# Editing a minibinder against chorismate mutase AroH

The binder covered a patch of chorismate mutase AroH formed by helices and their neighbouring loops, where nonpolar side chains lay among charged and polar ones. Every structure and binding outcome described here was computed, and none was measured.

Target sequence: MVRGIRGAITVEEDTPEAIHQATRELLLKMLEANGIQSYEELAAVIFTVTEDLTSAFPAEAARQIGMHRVPLLSAREVPVPGSLPRVIRVLALWNTDTPQDRVRHVYLREAVRLRPDLESAQ

Starting binder: DALEDFLADILVFVFKVVVKFFGDSSGEPKVKFPSVEIEEPESSGSFFANIIFSAKNVKSGETKRLRANLLVDKDGKKSSFAEEI

Co-folded model of the target and the binder:
């Protein structure tokens, strides 16, 4: 089966270091939370950034942690006025037998404000 | 200093990865490090390492090529990942 893993994190400033570090942190937490043992389990990883993040591709962080064989796509987030600023979102497509309600979605830093209540999904 | 603490964290984590993939039966494995990439913080306060290494179980002769990623954020919280490649 294929499941989507959602992730989100905020970035303190628009610099390549800050973007890459936040993205690496988010990706590693997503991998850990779901018990992923190899990048070969990932069919693809999709990133979005809010319009106020312009200095680097978050997909480069995936390469930095060694996702060399995983297809990656970076895109611009829909620019809804009043939405949370400096957000990186991730959708990872995961080859797994894990049921939909057992997938662990990850929201870090101020992006916890975007999280639906995931405690009921245990 | 902070870098020395991170280097020690790397060594501890590499040992844990060896135990994970070989178990306690590995004895004193032979380890080689063909690639070690470390990023020191400029503004984020976070350390990151991507390590490629091989470990050989000297009793069985089995060799594994492994990736280890370690991140320690500005608050000292750790995130990690390891896989056989």
């Amino acid at each position: 089966m294929v499941r989507g893993i959602r992730g989100a994190i905020t970035v303190e400033e628009d610099t390549p270091e800050a973007i890459h570090q936040a993205t690496r942190e988010l990706l590693l937490k997503m991998l850990e939370a779901n018990g992923i043992q190899s990048y070969e389990e990932l069919a693809a990883v999709i990133f979005t950034v809010t319009e106020d993040l312009t200095s680097a591709f978050p997909a480069e962080a995936a390469r930095q942690i060694g996702m060399h064989r995983v297809p990656l796509l970076s895109a611009r987030e829909v620019p809804v006025p009043g939405s949370l600023p400096r957000v990186i979102r991730v959708l990872a497509l995961w080859n797994t037998d894990t049921p939909q309600d057992r997938v662990r979605h990850v929201y870090l830093r101020e992006a916890v404000r975007l999280r639906p209540d995931l405690e009921s999904a245990q | 200093d902070a870098l020395e603490d991170f280097l020690a964290d790397i060594l501890v984590f590499v040992f844990k990865v060896v135990v994970k993939f070989f178990g306690d039966s590995s004895g004193e494995p032979k380890v080689k490090f063909p690639s070690v990439e470390i990023e020191e913080p400029e503004s984020s306060g976070s350390f990151f390492a991507n390590i490629i290494f091989s470990a050989k179980n000297v009793k069985s002769g089995e060799t594994k090529r492994l990736r280890a990623n370690l991140l320690v954020d500005k608050d000292g919280k750790k995130s990690s990942f390891a896989e056989e490649i």

The binder presented a β-sheet to this surface. Its Phe48 lay against target Arg24, Gln64 and Ile65, its Leu71 against the helix carrying target Leu28, and its Phe81 against target Leu31 and the loop bearing target Tyr39. Binder Glu39 formed a salt bridge with target Arg24.

Each variant was built on, and compared with, the best design so far, called the template. Residues below belong to the binder unless marked as the target's.

## 1. p.Phe15Lys + p.Pro29Val

Think of p.Phe15Lys + p.Pro29Val as a predicted upgrade to binding. Neither position 15, in the helix, nor position 29, in the first strand, held a steady target contact before or after. Asn69 gained a hydrogen bond to the backbone of target Ile65, but the contacts offered no direct explanation. Both edits entered the template.

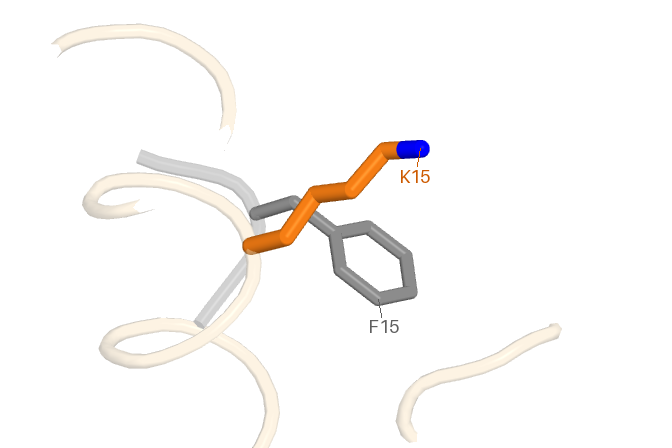
Close-up of p.Phe15Lys, with the old side chain gray and the new one orange; target residues, blue in close-ups, are too distant to appear. In every panel, a dashed line is a polar contact in that particular model; a bond that most other predictions lack is treated as absent in the text.

## 2. p.Phe48Arg + p.Ser79Thr

In the predictions, p.Phe48Arg + p.Ser79Thr appeared to impair binding severely. Phe48 had rested against target Arg24, Gln64 and Ile65, and Ser79 against target Leu28, but the variant could not be placed reliably. A positive charge beside target Arg24 may have been repelled, although the threonine could also have contributed. The template stood.

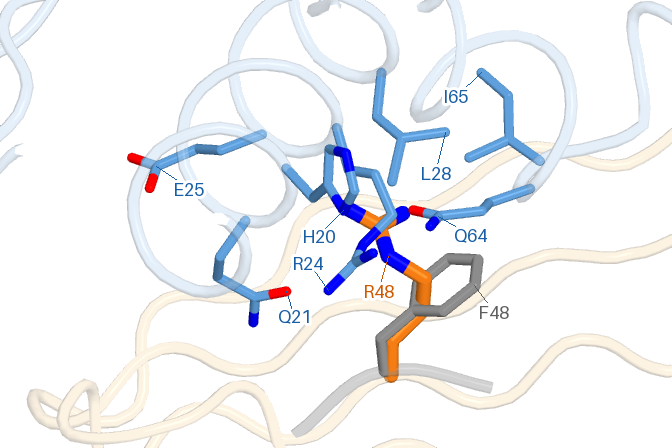
Edit p.Phe48Arg, laid onto the earlier pose near target Arg24, Gln64 and Ile65.

## 3. p.Ser46Thr + p.Leu71Tyr

Applied to the template, p.Ser46Thr + p.Leu71Tyr strongly disfavored predicted binding. Ser46 had touched target Gln21, while Leu71, in the fourth strand, had spanned target Gln21, Arg24, Glu25 and Leu28. No dependable complex emerged. Both edits added bulk against the same target helix, which suggested crowding, and neither was kept.

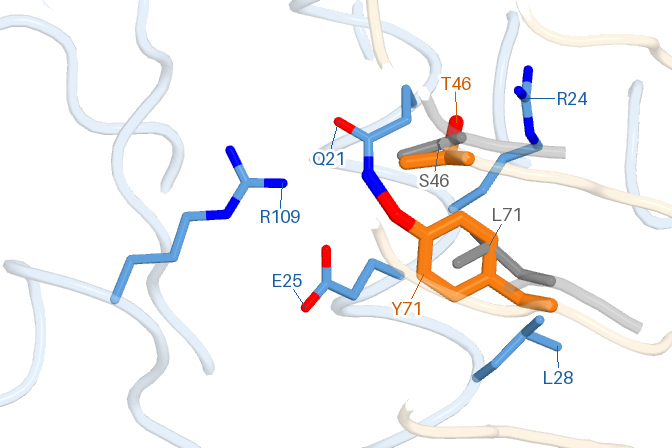
Edits p.Ser46Thr + p.Leu71Tyr with target Gln21, Arg24, Glu25 and Leu28.

## 4. p.Phe48Tyr + p.Glu83Arg

The p.Phe48Tyr + p.Glu83Arg variant was predicted to leave the binder far less able to bind, and it was dropped. Its placement was uncertain. Tyrosine added a polar hydroxyl to the ring beside target Ile65, while arginine reversed the charge of a residue that had hydrogen-bonded to target Ser38 and the backbone of target Tyr39. Either could have been responsible.

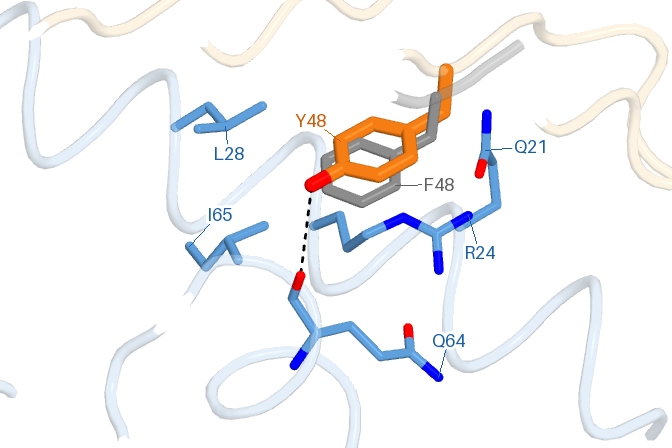
Edit p.Phe48Tyr with target Arg24, Gln64 and Ile65.

## 5. p.Pro41Asp + p.Leu71Val

Think of p.Pro41Asp + p.Leu71Val as an upgrade to modelled binding. Pro41 had only grazed target Glu17, whereas Asp41 settled against target Gln21. The smaller Val71 kept target Glu25 and Leu28 but released target Gln21 and Arg24.

Nearby, Phe47 gained a backbone hydrogen bond to target Gln21, and Glu42 lost both its backbone hydrogen bond and its like-charge approach to target Glu17. Valine, which suits strands, may have helped the sheet seat differently, though its effect was not isolated. Both edits were carried forward.

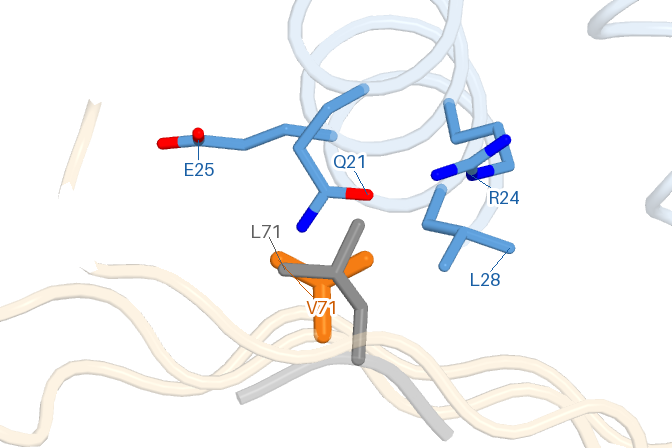
Edit p.Leu71Val with target Gln21, Arg24, Glu25 and Leu28.

## 6. p.Asp41Leu + p.Phe48Asp

The pair p.Asp41Leu + p.Phe48Asp appeared to weaken computed binding greatly. Asp41 had met target Gln21, and Phe48 target Arg24 and Ile65; afterwards, no trustworthy arrangement was found. A short, charged aspartate probably could not replace the ring's nonpolar surface, even beside an arginine, but the leucine remained a possible cause. The template was unchanged.

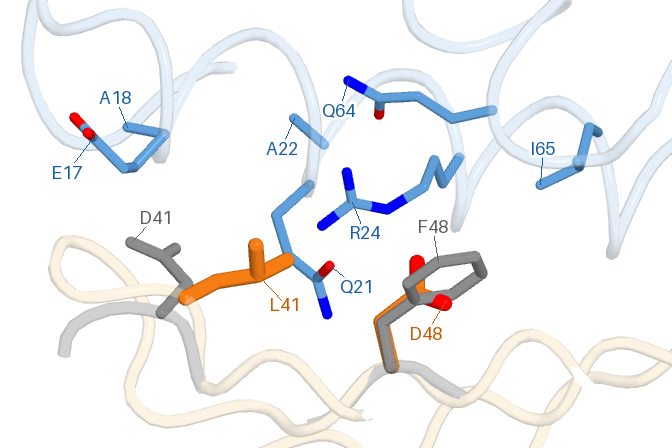
Edits p.Asp41Leu + p.Phe48Asp, laid onto the earlier pose near target Gln21, Arg24 and Ile65.

## 7. p.Ser46Asp + p.Asn69Leu

Applied to the template, p.Ser46Asp + p.Asn69Leu heavily disfavored modelled binding and was set aside. Ser46 had hydrogen-bonded to target Gln21, and Asn69 to target Tyr39. Aspartate is costly to bury and leucine's side chain cannot hydrogen-bond, but without a reliable complex these explanations stayed tentative.

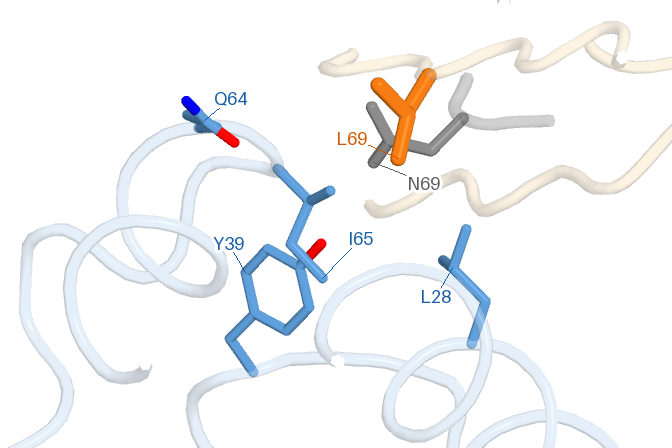
Edit p.Asn69Leu with target Leu28, Tyr39 and Ile65.

## 8. p.Ser44Asp + p.Ser79Tyr

The p.Ser44Asp + p.Ser79Tyr variant was expected to leave the binder less able to bind. Loop residue 44 lost its faint contacts with target Glu12, Gln21 and Arg109. Tyr79 retained target Leu28 and Lys29 and also reached target Glu25, yet Asp41 parted from target Gln21, Ser43 from target Glu13, and Phe81 from target Ile36. A local gain may have come at a cost elsewhere. Neither edit was retained.

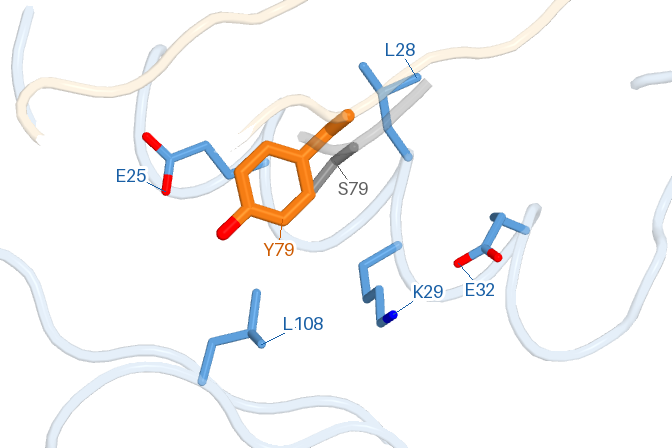
Edit p.Ser79Tyr with target Glu25, Leu28 and Lys29.

## 9. p.Lys20Ile + p.Asp41Asn + p.Asn69His

Think of p.Lys20Ile + p.Asp41Asn + p.Asn69His as a large predicted downgrade. Lys20 had brushed target Gln37, Asp41 had met target Gln21, and Asn69 had fitted among target Leu28, Tyr39 and Ile65. Histidine may have suited that space poorly, but the variant found no clear placement and the cause stayed open. The template remained.

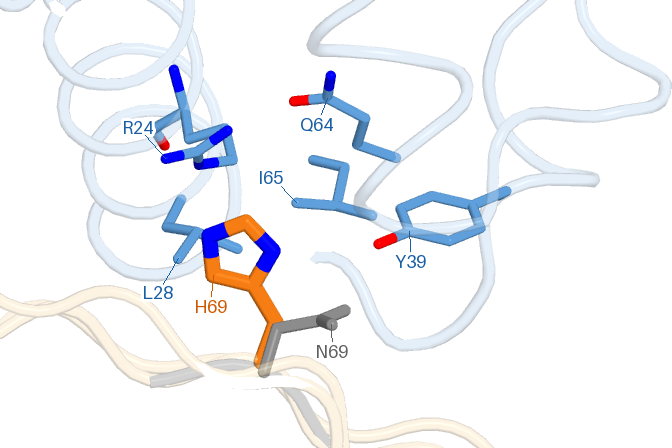
Edit p.Asn69His, laid onto the earlier pose near target Leu28, Tyr39 and Ile65.

## 10. p.Ser46Thr + p.Ser79Arg + p.Phe81Asn

Together, p.Ser46Thr + p.Ser79Arg + p.Phe81Asn appeared to impair predicted binding sharply and were discarded. No convincing complex formed. Asparagine removed a ring that had covered target Leu31 and target Ile36 through Tyr39, arginine introduced a positive charge near target Lys29, and threonine enlarged the residue facing target Gln21. Each was a plausible liability.

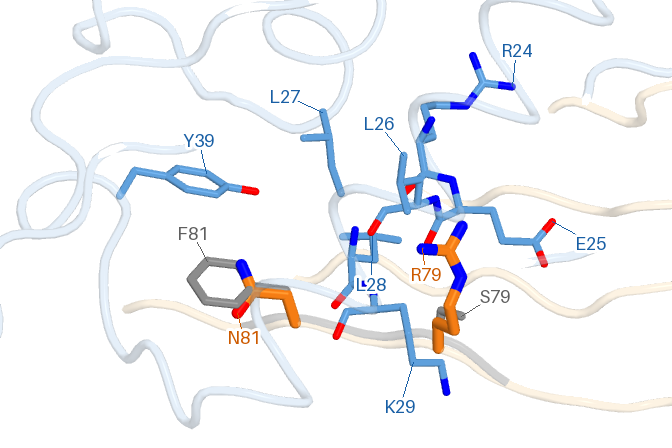
Edits p.Ser79Arg + p.Phe81Asn, laid onto the earlier pose near target Leu28, Lys29 and Tyr39.

## 11. p.Glu83Gln

Applied to the template, p.Glu83Gln favored predicted binding and was adopted. Glu83 had hydrogen-bonded to target Ser38 and the backbone of target Tyr39, whereas Gln83 simply leaned on that tyrosine. Asn69 also lost its hydrogen bond to target Tyr39. These losses did not explain the gain; perhaps a neutral amide was easier than a carboxylate to shield from water.

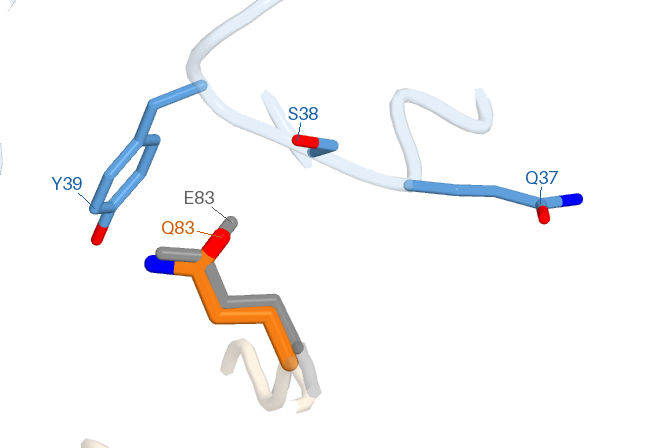
Edit p.Glu83Gln with target Gln37, Ser38 and Tyr39.

## 12. p.Phe48Ile + p.Asp73Ser

The p.Phe48Ile + p.Asp73Ser variant was computed to be much less able to bind, and it was not kept. Its position on the target was unresolved. Serine removed a negative charge near target Glu25, seemingly a relief, so suspicion fell on isoleucine as a poor substitute for the flat ring against target Arg24 and Ile65. Neither edit was tested alone.

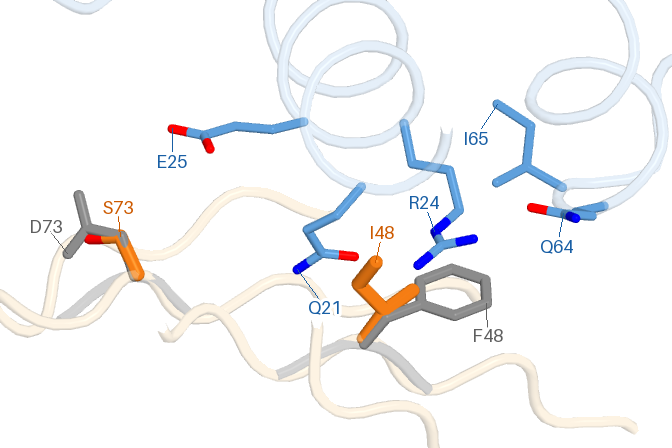
Edits p.Phe48Ile + p.Asp73Ser, laid onto the earlier pose near target Arg24, Glu25 and Ile65.

## 13. p.Asn50Ser + p.Arg67Glu

Think of p.Asn50Ser + p.Arg67Glu as neutral for predicted binding. Position 50 skimmed target Gln64 before and after. Arg67 had lain against target Gly66, while Glu67 only brushed target Tyr39, Ile65 and Gly66. Tolerance of a charge reversal suggested that this edge contributed little. The template stayed as it was.

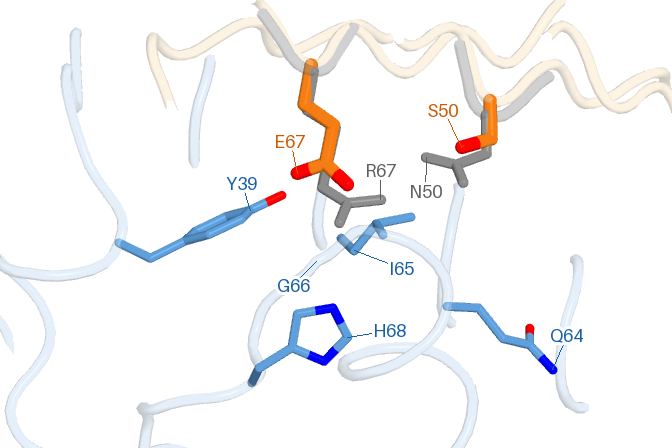
Edits p.Asn50Ser + p.Arg67Glu with target Tyr39, Gln64, Ile65 and Gly66.

## 14. p.Val71Tyr + p.Phe81Tyr

The pair p.Val71Tyr + p.Phe81Tyr appeared to impair modelled binding severely and was rejected. Tyr71 hydrogen-bonded to target Glu25 and Arg109 but gave up the contacts valine then had with target Arg24 and Leu28. Tyr81 bonded to the backbone of target Ile36 and Ser38 but no longer packed against target Gln37 and Ser38. Phe47 lost its backbone bond to target Gln21. The new hydrogen bonds apparently could not offset the altered fit.

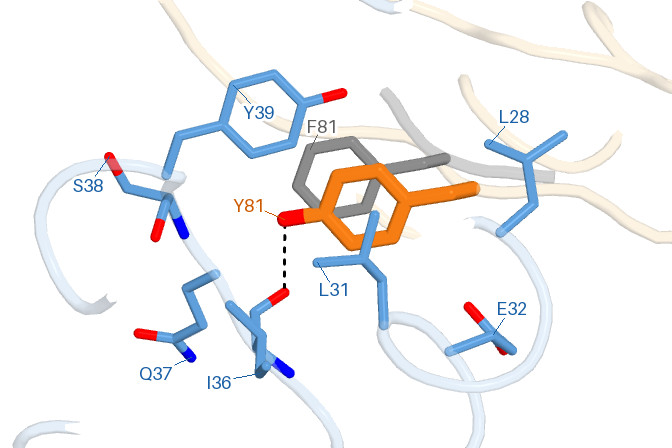
Edit p.Phe81Tyr with target Leu31, Ile36, Ser38 and Tyr39.

## 15. p.Leu7Arg + p.Glu40Arg + p.Glu42Lys

Applied to the template, p.Leu7Arg + p.Glu40Arg + p.Glu42Lys favored computed binding. None of these positions touched the target steadily before or after, although Asp41 gained contact with target Ala18. The added positive charge may have complemented target Glu12, Glu13 and Glu17 at a distance, which the contacts could not confirm. All three edits joined the template.

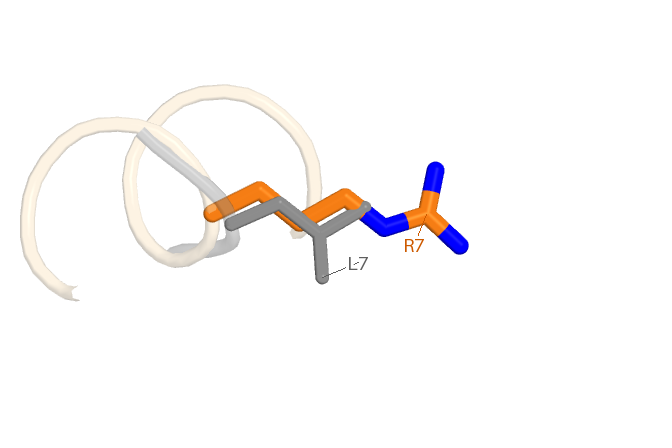
Edit p.Leu7Arg, with no target residue near enough to draw.

## 16. p.Arg67Lys

The p.Arg67Lys variant was predicted to leave the binder about as able to bind as before. Lysine preserved the contact with target Gly66, reached target Ile65 and hydrogen-bonded to the backbone of target Gln64. Competition from water may have made that bond worth little. The template kept Arg67.

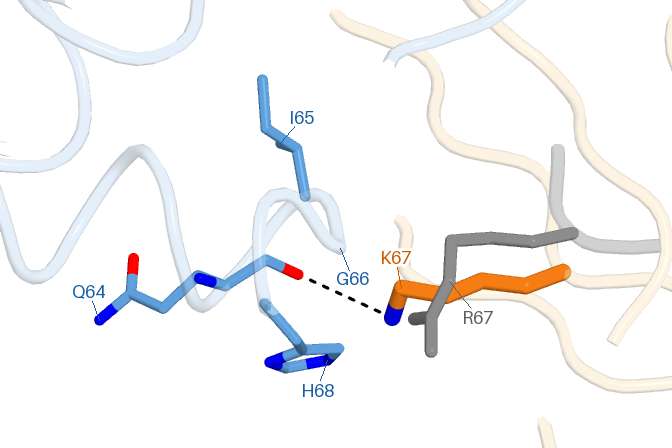
Edit p.Arg67Lys with target Gln64, Ile65 and Gly66.

## 17. p.Ser80Ile + p.Phe81Asn

Think of p.Ser80Ile + p.Phe81Asn as a major downgrade to expected binding. Position 80 still only grazed target Leu28 and Glu32. Asn81 touched target Leu28 and Leu31 and hydrogen-bonded to target Tyr39, but the ring's packing along target Gln37 to Tyr39 vanished, as did the Phe47 backbone bond to target Gln21. Losing the ring seemed the likelier cause. Neither edit was carried forward.

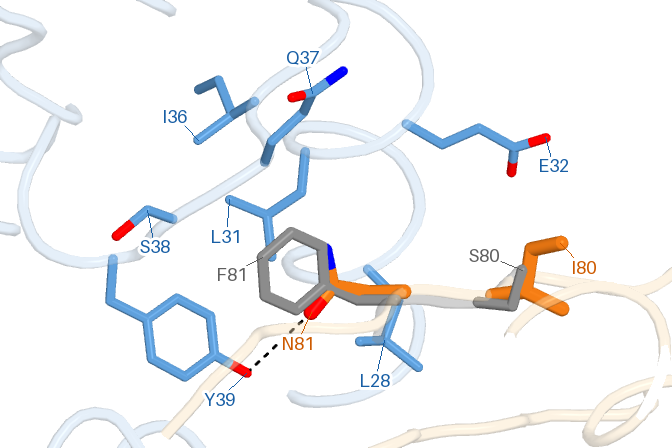
Edits p.Ser80Ile + p.Phe81Asn with target Leu28, Leu31, Glu32 and Tyr39.

## What the predictions favored

Variant 15 was the best overall and was predicted to bind far better than the starting design. It carried p.Leu7Arg + p.Phe15Lys + p.Pro29Val + p.Glu40Arg + p.Pro41Asp + p.Glu42Lys + p.Leu71Val + p.Glu83Gln, and its interface was modelled with confidence.

Final binder: DALEDFRADILVFVKKVVVKFFGDSSGEVKVKFPSVEIERDKSSGSFFANIIFSAKNVKSGETKRLRANLVVDKDGKKSSFAQEI

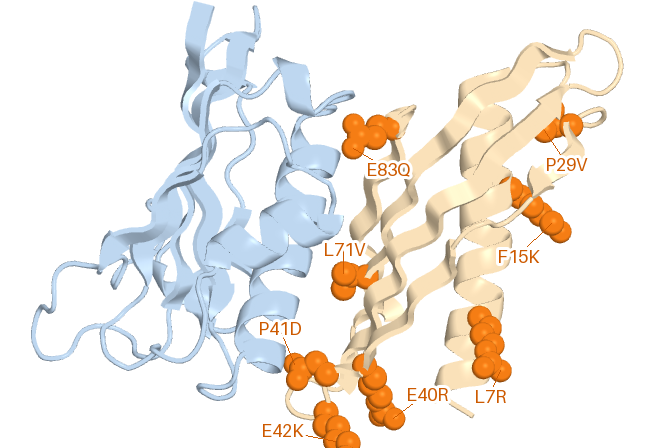
The whole final complex, with the target pale blue, the binder pale orange and side chains that differ from the start as orange spheres.

The predictions favored phenylalanine at position 48, against target Arg24 and Ile65, and at 81, against target Leu31 and Gln37 to Tyr39. Every variant replacing either ring fared far worse, though each also carried other edits. Compact residues filled out the interface: Asp41 and Ser46 at target Gln21, which also bonded to the Phe47 backbone, and Asn69, Val71 and Ser79 around target Leu28. Glu39 kept its salt bridge with target Arg24.

Glutamine in place of glutamate at 83 was the only gain traced to a single edit. Added positive charge outside the contact surface accompanied other gains, and position 67 tolerated either charge. The predictions argued against extra bulk at 46, 71 and 79, against leucine or histidine at 69, and against trading close nonpolar packing for additional hydrogen bonds.